# Side-chain swaps in a nanobody against HrpB

The target is a bacterial ATP-dependent RNA helicase HrpB C-terminal domain-containing protein.

Target sequence: MCEGRRSFAELREAARAGELVEWLRGRLTPEQSRVLARMAPERVALARGRQARVRYEAGKTPHVASRLQDFFGMREGPKVAGGRVRVVLQLLAPNQRPVQVTTDLAGFWSRHYPRVRRELGRRYPRHAWPEDPLAGLKE

Starting nanobody, numbered sequentially: QVQLVESGGGLVQPGGRLRLSCAASGFTFSPDTMQWYRQSPGTERELVAAINDFLGLIDYGDSVKGRFTISRDNAKTTVYLEMNSLKPEDTATYYCSALDDEELYWGRGTQVTVSS

Modelled complex:
């Protein structure tokens, strides 16, 4: 069925054809279901309780897209596969255009955020743009 | 149909140079972001470089900073990776990727081998 799979993340990616996924879930023990949910979660937590859907594709790195504001307060991006695989982050501006795609959130904060804050702060003055992105958001 | 076709890979000696190209077709509009990833056997696929049109940001993986340069020709919807001072550790399959409507599209990859 899912021959040659090496991880639960790869299994989840390969089983995206609805009926197969449902058939497999019906056959897993509670312990196996918990492991699958931990290794290849459908959603990951971002800042302030925001949940973002993870997209999986066979043989490719999992990814999420969310507005940059959903990441303030986070030093590291989310990981899957029990913390072994960094999720590719599509960091979006308020107009939904990507500002950057990265697996290195901490590096993005240090290298690019000062310029991004200046440019997007000018365009979107009603949005919060903290000087320290790790301090998080107040609303 | 969306296609990403990488070219320019090959065998090169340490300290050498290569230029990878990735031609993208089938997009309704030029993708906002194009990237290069690489993967060696037994490792996770890692981001090598990304170029974005909206704010013009360019990012590189730590291990390639100062040696690799990403550039883009929007008229041709083509992204390039100039690789200088190549090391054996740069040996990998290099994949082109483009972002369209929250979906990442991937090429089939081109092999780069750095060996004496």
């Amino acid at each position: 069925m899912c021959e040659g799979r090496r991880s639960f993340a790869e299994l989840r990616e390969a089983a995206r054809a609805g009926e197969l996924v449902e058939w497999l879930r019906g056959r897993l023990t509670p312990e196996q279901s918990r492991v699958l949910a931990r290794m290849a979660p459908e959603r990951v937590a971002l800042a302030r309780g925001r949940q973002a859907r993870v997209r999986y594709e066979a043989g490719k790195t999992p990814h999420v897209a969310s507005r940059l504001q959903d990441f303030f307060g986070m030093r590291e991006g989310p990981k899957v596969a029990g913390g072994r695989v960094r999720v590719v982050l599509q960091l979006l501006a308020p107009n939904q255009r990507p500002v950057q795609v990265t697996t290195d959130l901490a590096g993005f904060w240090s290298r690019h955020y000062p310029r991004v804050r200046r440019e997007l702060g000018r365009r979107y003055p009603r949005h919060a743009w903290p000087e320290d992105p790790l301090a998080g958001l107040k609303e | 149909q969306v296609q990403l076709v990488e070219s320019g890979g090959g065998l090169v000696q340490p300290g050498g140079r290569l230029r990878l190209s990735c031609a993208a077709s089938g997009f309704t509009f030029s993708p906002d972001t194009m990237q290069w990833y690489r993967q060696s056997p037994g490792t996770e696929r890692e981001l090598v470089a990304a170029i974005n049109d909206f704010l013009g940001l360019i990012d590189y993986g730590d291990s390639v900073k100062g040696r690799f340069t990403i550039s883009r020709d929007n008229a041709k919807t083509t992204v390039y990776l100039e690789m200088n001072s190549l090391k054996p550790e740069d040996t990998a399959t290099y994949y082109c990727s483009a972002l369209d409507d929250e979906e990442l599209y991937w090429g089939r990859g081109t092999q780069v081998t750095v060996s004496s």

All structures and binding changes here are computed predictions, not measurements.

## Valine in place of Asn52, aspartate in place of Leu55

Problem: In the binder's CDR2, Asn52 hydrogen-bonds to the backbone of target Pro98, while Leu55 contacts target Val99, Val116 and Leu120. What do these swaps do?

Solution: The mutant is predicted to bind far more weakly, with no reliable placement. Losing a hydrogen bond or putting charge against hydrophobic residues could each be responsible.

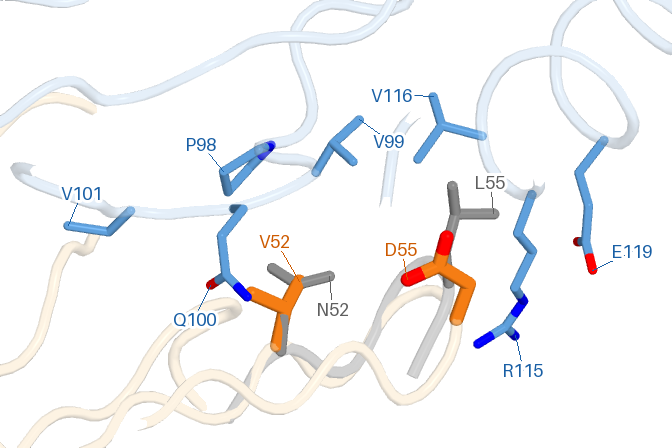
Asp55 and Val52 overlaid on the earlier pose near target Pro98, Val99 and Val116, with old side chains gray, new ones orange and target residues blue. The close-ups each come from a single predicted structure, whose polar contacts are dashed; a bond that most other predictions lack is treated as absent in the text.

## Proline in place of Gly56, arginine in place of Leu99

Problem: Binder Gly56 grazes target Arg115, and Leu99, in CDR3, rests on target Gln90 and Pro98. How does this mutant fare?

Solution: It is expected to be a much weaker binder, and its pose is uncertain. Proline may distort CDR2, or arginine may fit poorly.

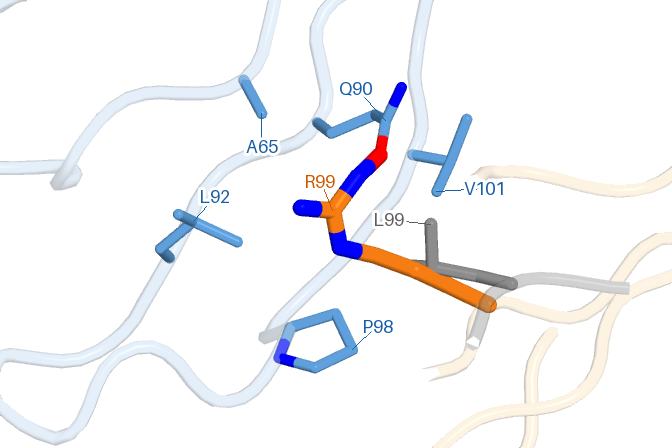
Arginine in place of Leu99, near target Gln90 and Pro98.

## Threonine in place of Phe54, isoleucine in place of Leu55

Problem: Binder Phe54 lies against target Ala93, Arg97, Val99, Leu120 and Arg123, beside Leu55. Can beta-branched residues substitute?

Solution: The pair is predicted to be severely damaging, leaving no dependable pose. Threonine probably cannot fill the ring's space, though isoleucine may also contribute.

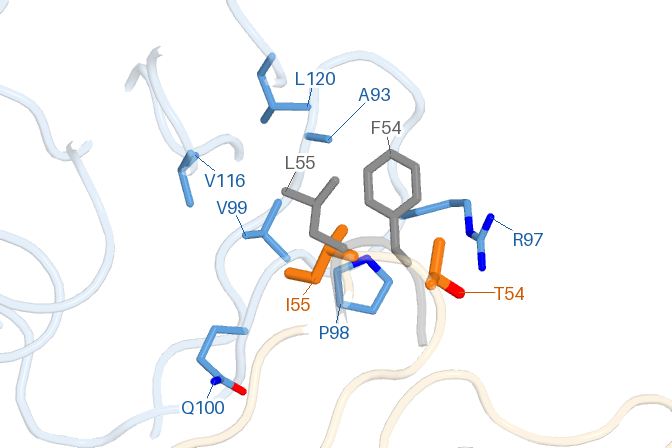
Thr54 and Ile55 overlaid on the earlier pose near target Val99 and Leu120.

## Tyrosine in place of Asp59

Problem: Asp59, in the binder's CDR2, forms a salt bridge with target Arg111. What happens with a neutral ring here?

Solution: The swap is expected to enhance affinity, making this the running best. Tyr59 covers target Gln100, Val101 and Thr102 and hydrogen-bonds to Thr103, while binder Ile58 gains a backbone hydrogen bond to target Gln100. Broad contact with this strand apparently outweighs the salt bridge.

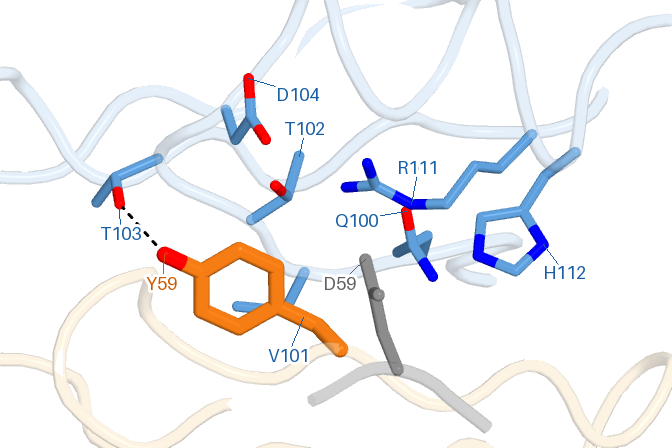
Tyrosine in place of Asp59, near target Gln100, Thr102, Thr103 and Arg111.

## Methionine in place of Phe54, phenylalanine in place of Tyr59

Problem: Binder Phe54 sits by target Val99 and Leu120, and Tyr59 hydrogen-bonds to target Thr103. Are these swaps tolerated?

Solution: They are predicted to be strongly deleterious, with no trustworthy pose. Either the flat ring at 54 or the hydroxyl at 59 may be missed.

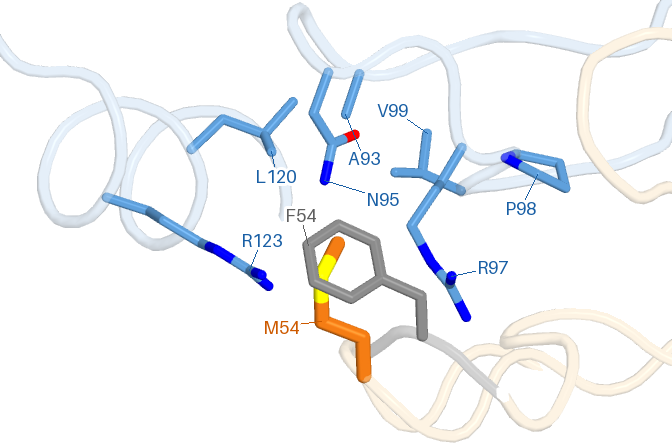
Methionine in place of Phe54, near target Val99, Leu120 and Arg123.

## Phenylalanine in place of Leu99

Problem: Binder Leu99 touches target Gln90 and Pro98. How does a larger hydrophobic residue do?

Solution: Here it is expected to reduce affinity sharply. No convincing pose emerges, so contacts offer no explanation.

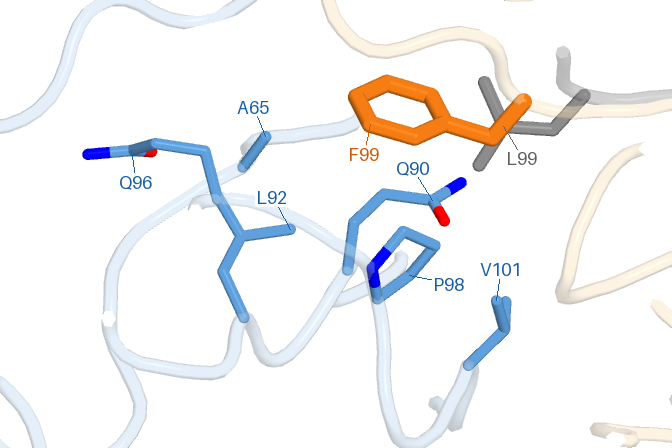
Phenylalanine in place of Leu99, near target Gln90 and Pro98.

## Threonine in place of Asn52, tyrosine in place of Leu104

Problem: Binder Asn52 now hydrogen-bonds to the backbone of target Val99, and Leu104, in CDR3, meets target His63. What follows from swapping both?

Solution: The mutant is predicted to bind more tightly and becomes the running best. Thr52 keeps the hydrogen bond and adds contact with target Pro98. Tyr104 retains target His63, reaches Lys60 and hydrogen-bonds to Gln90. Either swap could supply the gain.

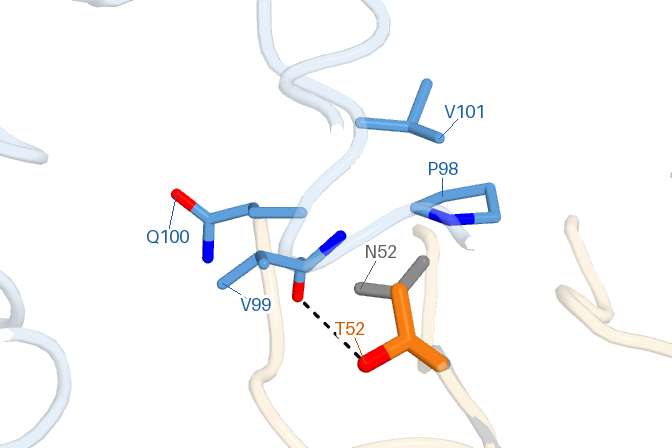
Threonine in place of Asn52, near target Pro98, Val99 and Gln100.

## Threonine in place of Asp32, tyrosine in place of Leu57

Problem: Asp32, in the binder's CDR1, pairs with target Arg97, and Leu57, in CDR2, leans on target His112. What is the effect?

Solution: A far weaker binder is expected, without a credible pose. The missing negative charge or crowding against the target's helix could explain it.

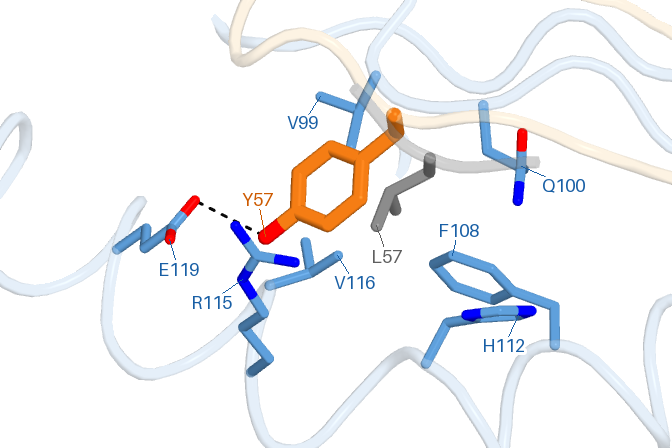
Tyrosine in place of Leu57, near target His112 and Arg115.

## Aspartate in place of Tyr59

Problem: Binder Tyr59 contacts target Gln100, Thr102 and Thr103. How does the original residue compare in this background?

Solution: Reverting is predicted to be damaging, so tyrosine stays. Asp59 regains the salt bridge to target Arg111 and hydrogen-bonds to Thr102, but leaves Gln100 and Thr103. Again, the ring's coverage seems worth more.

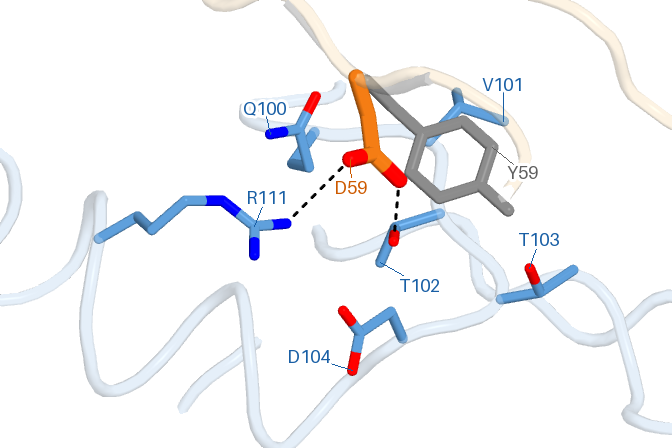
Aspartate in place of Tyr59, near target Thr102 and Arg111.

## Serine in place of Thr52, phenylalanine in place of Leu55

Problem: Binder Thr52 touches target Pro98, Val99 and Gln100. Leu55 touches target Glu119, and its backbone hydrogen-bonds to Arg115. What if one shrinks and the other grows?

Solution: The mutant is predicted to bind much more weakly. Ser52 keeps its hydrogen bond but loses the packing. Phe55 lies along target Arg115, Val116 and Glu119, while binder Phe54 loses target Ala93 and Arg97, suggesting that CDR2 shifts.

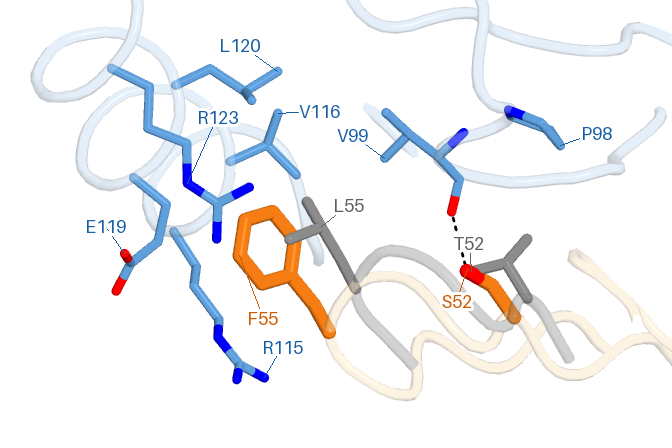
Phe55 and Ser52 near target Val99, Arg115, Val116 and Glu119.

## Lysine in place of Glu102

Problem: Glu102, in the binder's CDR3, has no persistent target contact in the running best. Does reversing its charge matter?

Solution: The swap is expected to reduce affinity. Lys102 hydrogen-bonds to target Gln96, but binder Tyr37 loses target Lys60, and binder Arg45 loses its backbone bond to target Gly59. Positive charge may suit this basic surface poorly.

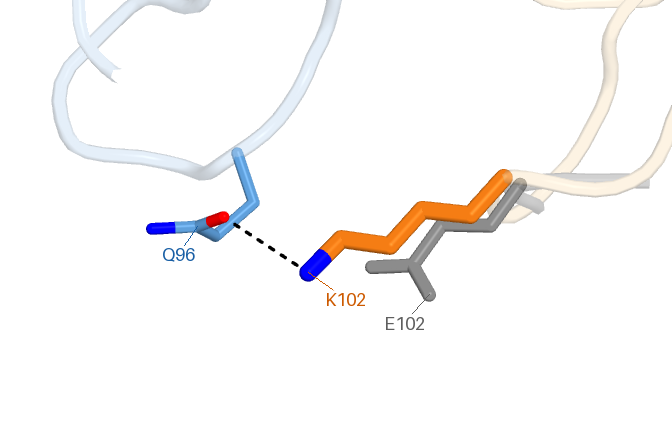
Lysine in place of Glu102, near target Gln96.

## Isoleucine in place of Asp32, glutamate in place of Leu55

Problem: Binder Asp32 pairs with target Arg97, and Leu55 adjoins target Arg115 and Glu119. What does relocating the negative charge do?

Solution: This is predicted to be highly deleterious, and placement is unreliable. The salt bridge is forfeited, and target Glu119 may repel Glu55.

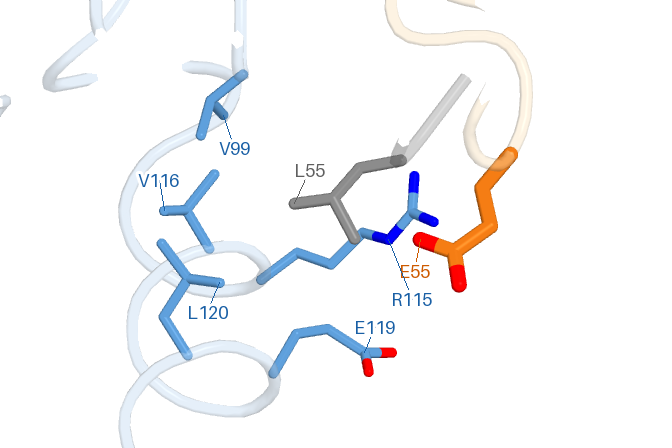
Glutamate in place of Leu55, overlaid on the earlier pose near target Arg115 and Glu119.

## Serine in place of Leu55

Problem: Binder Leu55 rests against the target helix at Glu119. Will a small polar residue serve?

Solution: Serine is expected to reduce affinity greatly, with no settled pose. This swap isolates position 55, where leucine's particular hydrophobic shape probably matters.

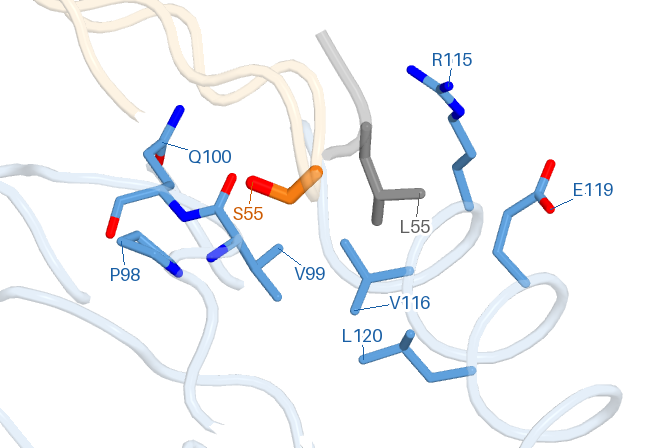
Serine in place of Leu55, overlaid on the earlier pose near target Val116, Glu119 and Leu120.

## Phenylalanine in place of Leu99, with Thr52 and Tyr104 present

Problem: Binder Leu99 now touches only target Gln90. How does phenylalanine fare here?

Solution: This time it is predicted to be neutral, and the running best stands. Phe99 contacts target Ala65, Gln90 and Pro98, while binder contacts with target Gly59 and Lys60 rearrange. Its effect apparently depends on the surrounding sequence.

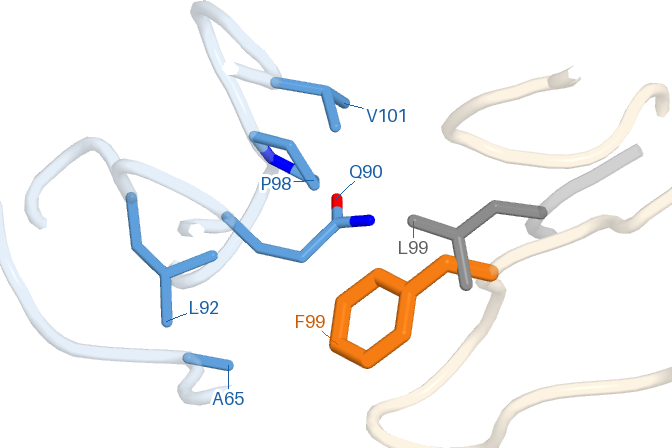
Phenylalanine in place of Leu99, near target Ala65, Gln90 and Pro98.

## Phenylalanine in place of Leu99, glutamine in place of Tyr104

Problem: Binder Leu99 and Tyr104 both meet target Gln90, and Tyr104 also touches Lys60 and His63. What do the swaps do together?

Solution: The pair is predicted to be beneficial and is kept. Phe99 spans target His63, Gln90 and Val101, while Gln104 touches only His63. Since phenylalanine alone makes little difference, glutamine seems to matter, perhaps by making room for the ring.

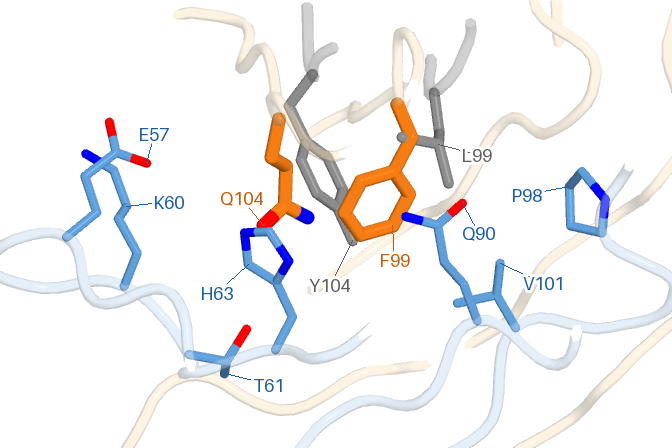
Phe99 and Gln104 near target His63, Gln90 and Val101.

## What the target wants

The overall best carries Thr52, Tyr59, Phe99 and Gln104. It is expected to be a much stronger binder than the starting nanobody, and its interface is modelled with confidence.

Final sequence: QVQLVESGGGLVQPGGRLRLSCAASGFTFSPDTMQWYRQSPGTERELVAAITDFLGLIYYGDSVKGRFTISRDNAKTTVYLEMNSLKPEDTATYYCSAFDDEEQYWGRGTQVTVSS

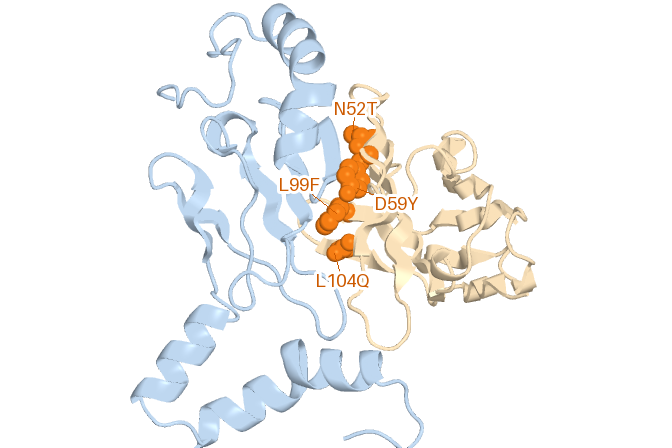
The final complex, with the target pale blue, the binder pale orange and the changed side chains as orange spheres.

The predictions favor a hydrophobic CDR2 tip, with binder Phe54 and Leu55 against target Val99 and Leu120. Along the target's Val99 to Thr103 stretch, they favor compact threonine at binder position 52 and tyrosine's ring and hydroxyl at 59. In CDR3, they favor Phe99 together with Gln104 over target His63. Acidic binder residues Asp32 and Glu102 complement target Arg97 and Arg55.

They disfavor serine at binder position 55, aspartate at 59 and lysine at 102. Every mutant replacing binder Asp32, Phe54, Gly56 or Leu57 is also predicted to bind far more weakly, although those swaps always come in pairs, so their individual costs remain uncertain.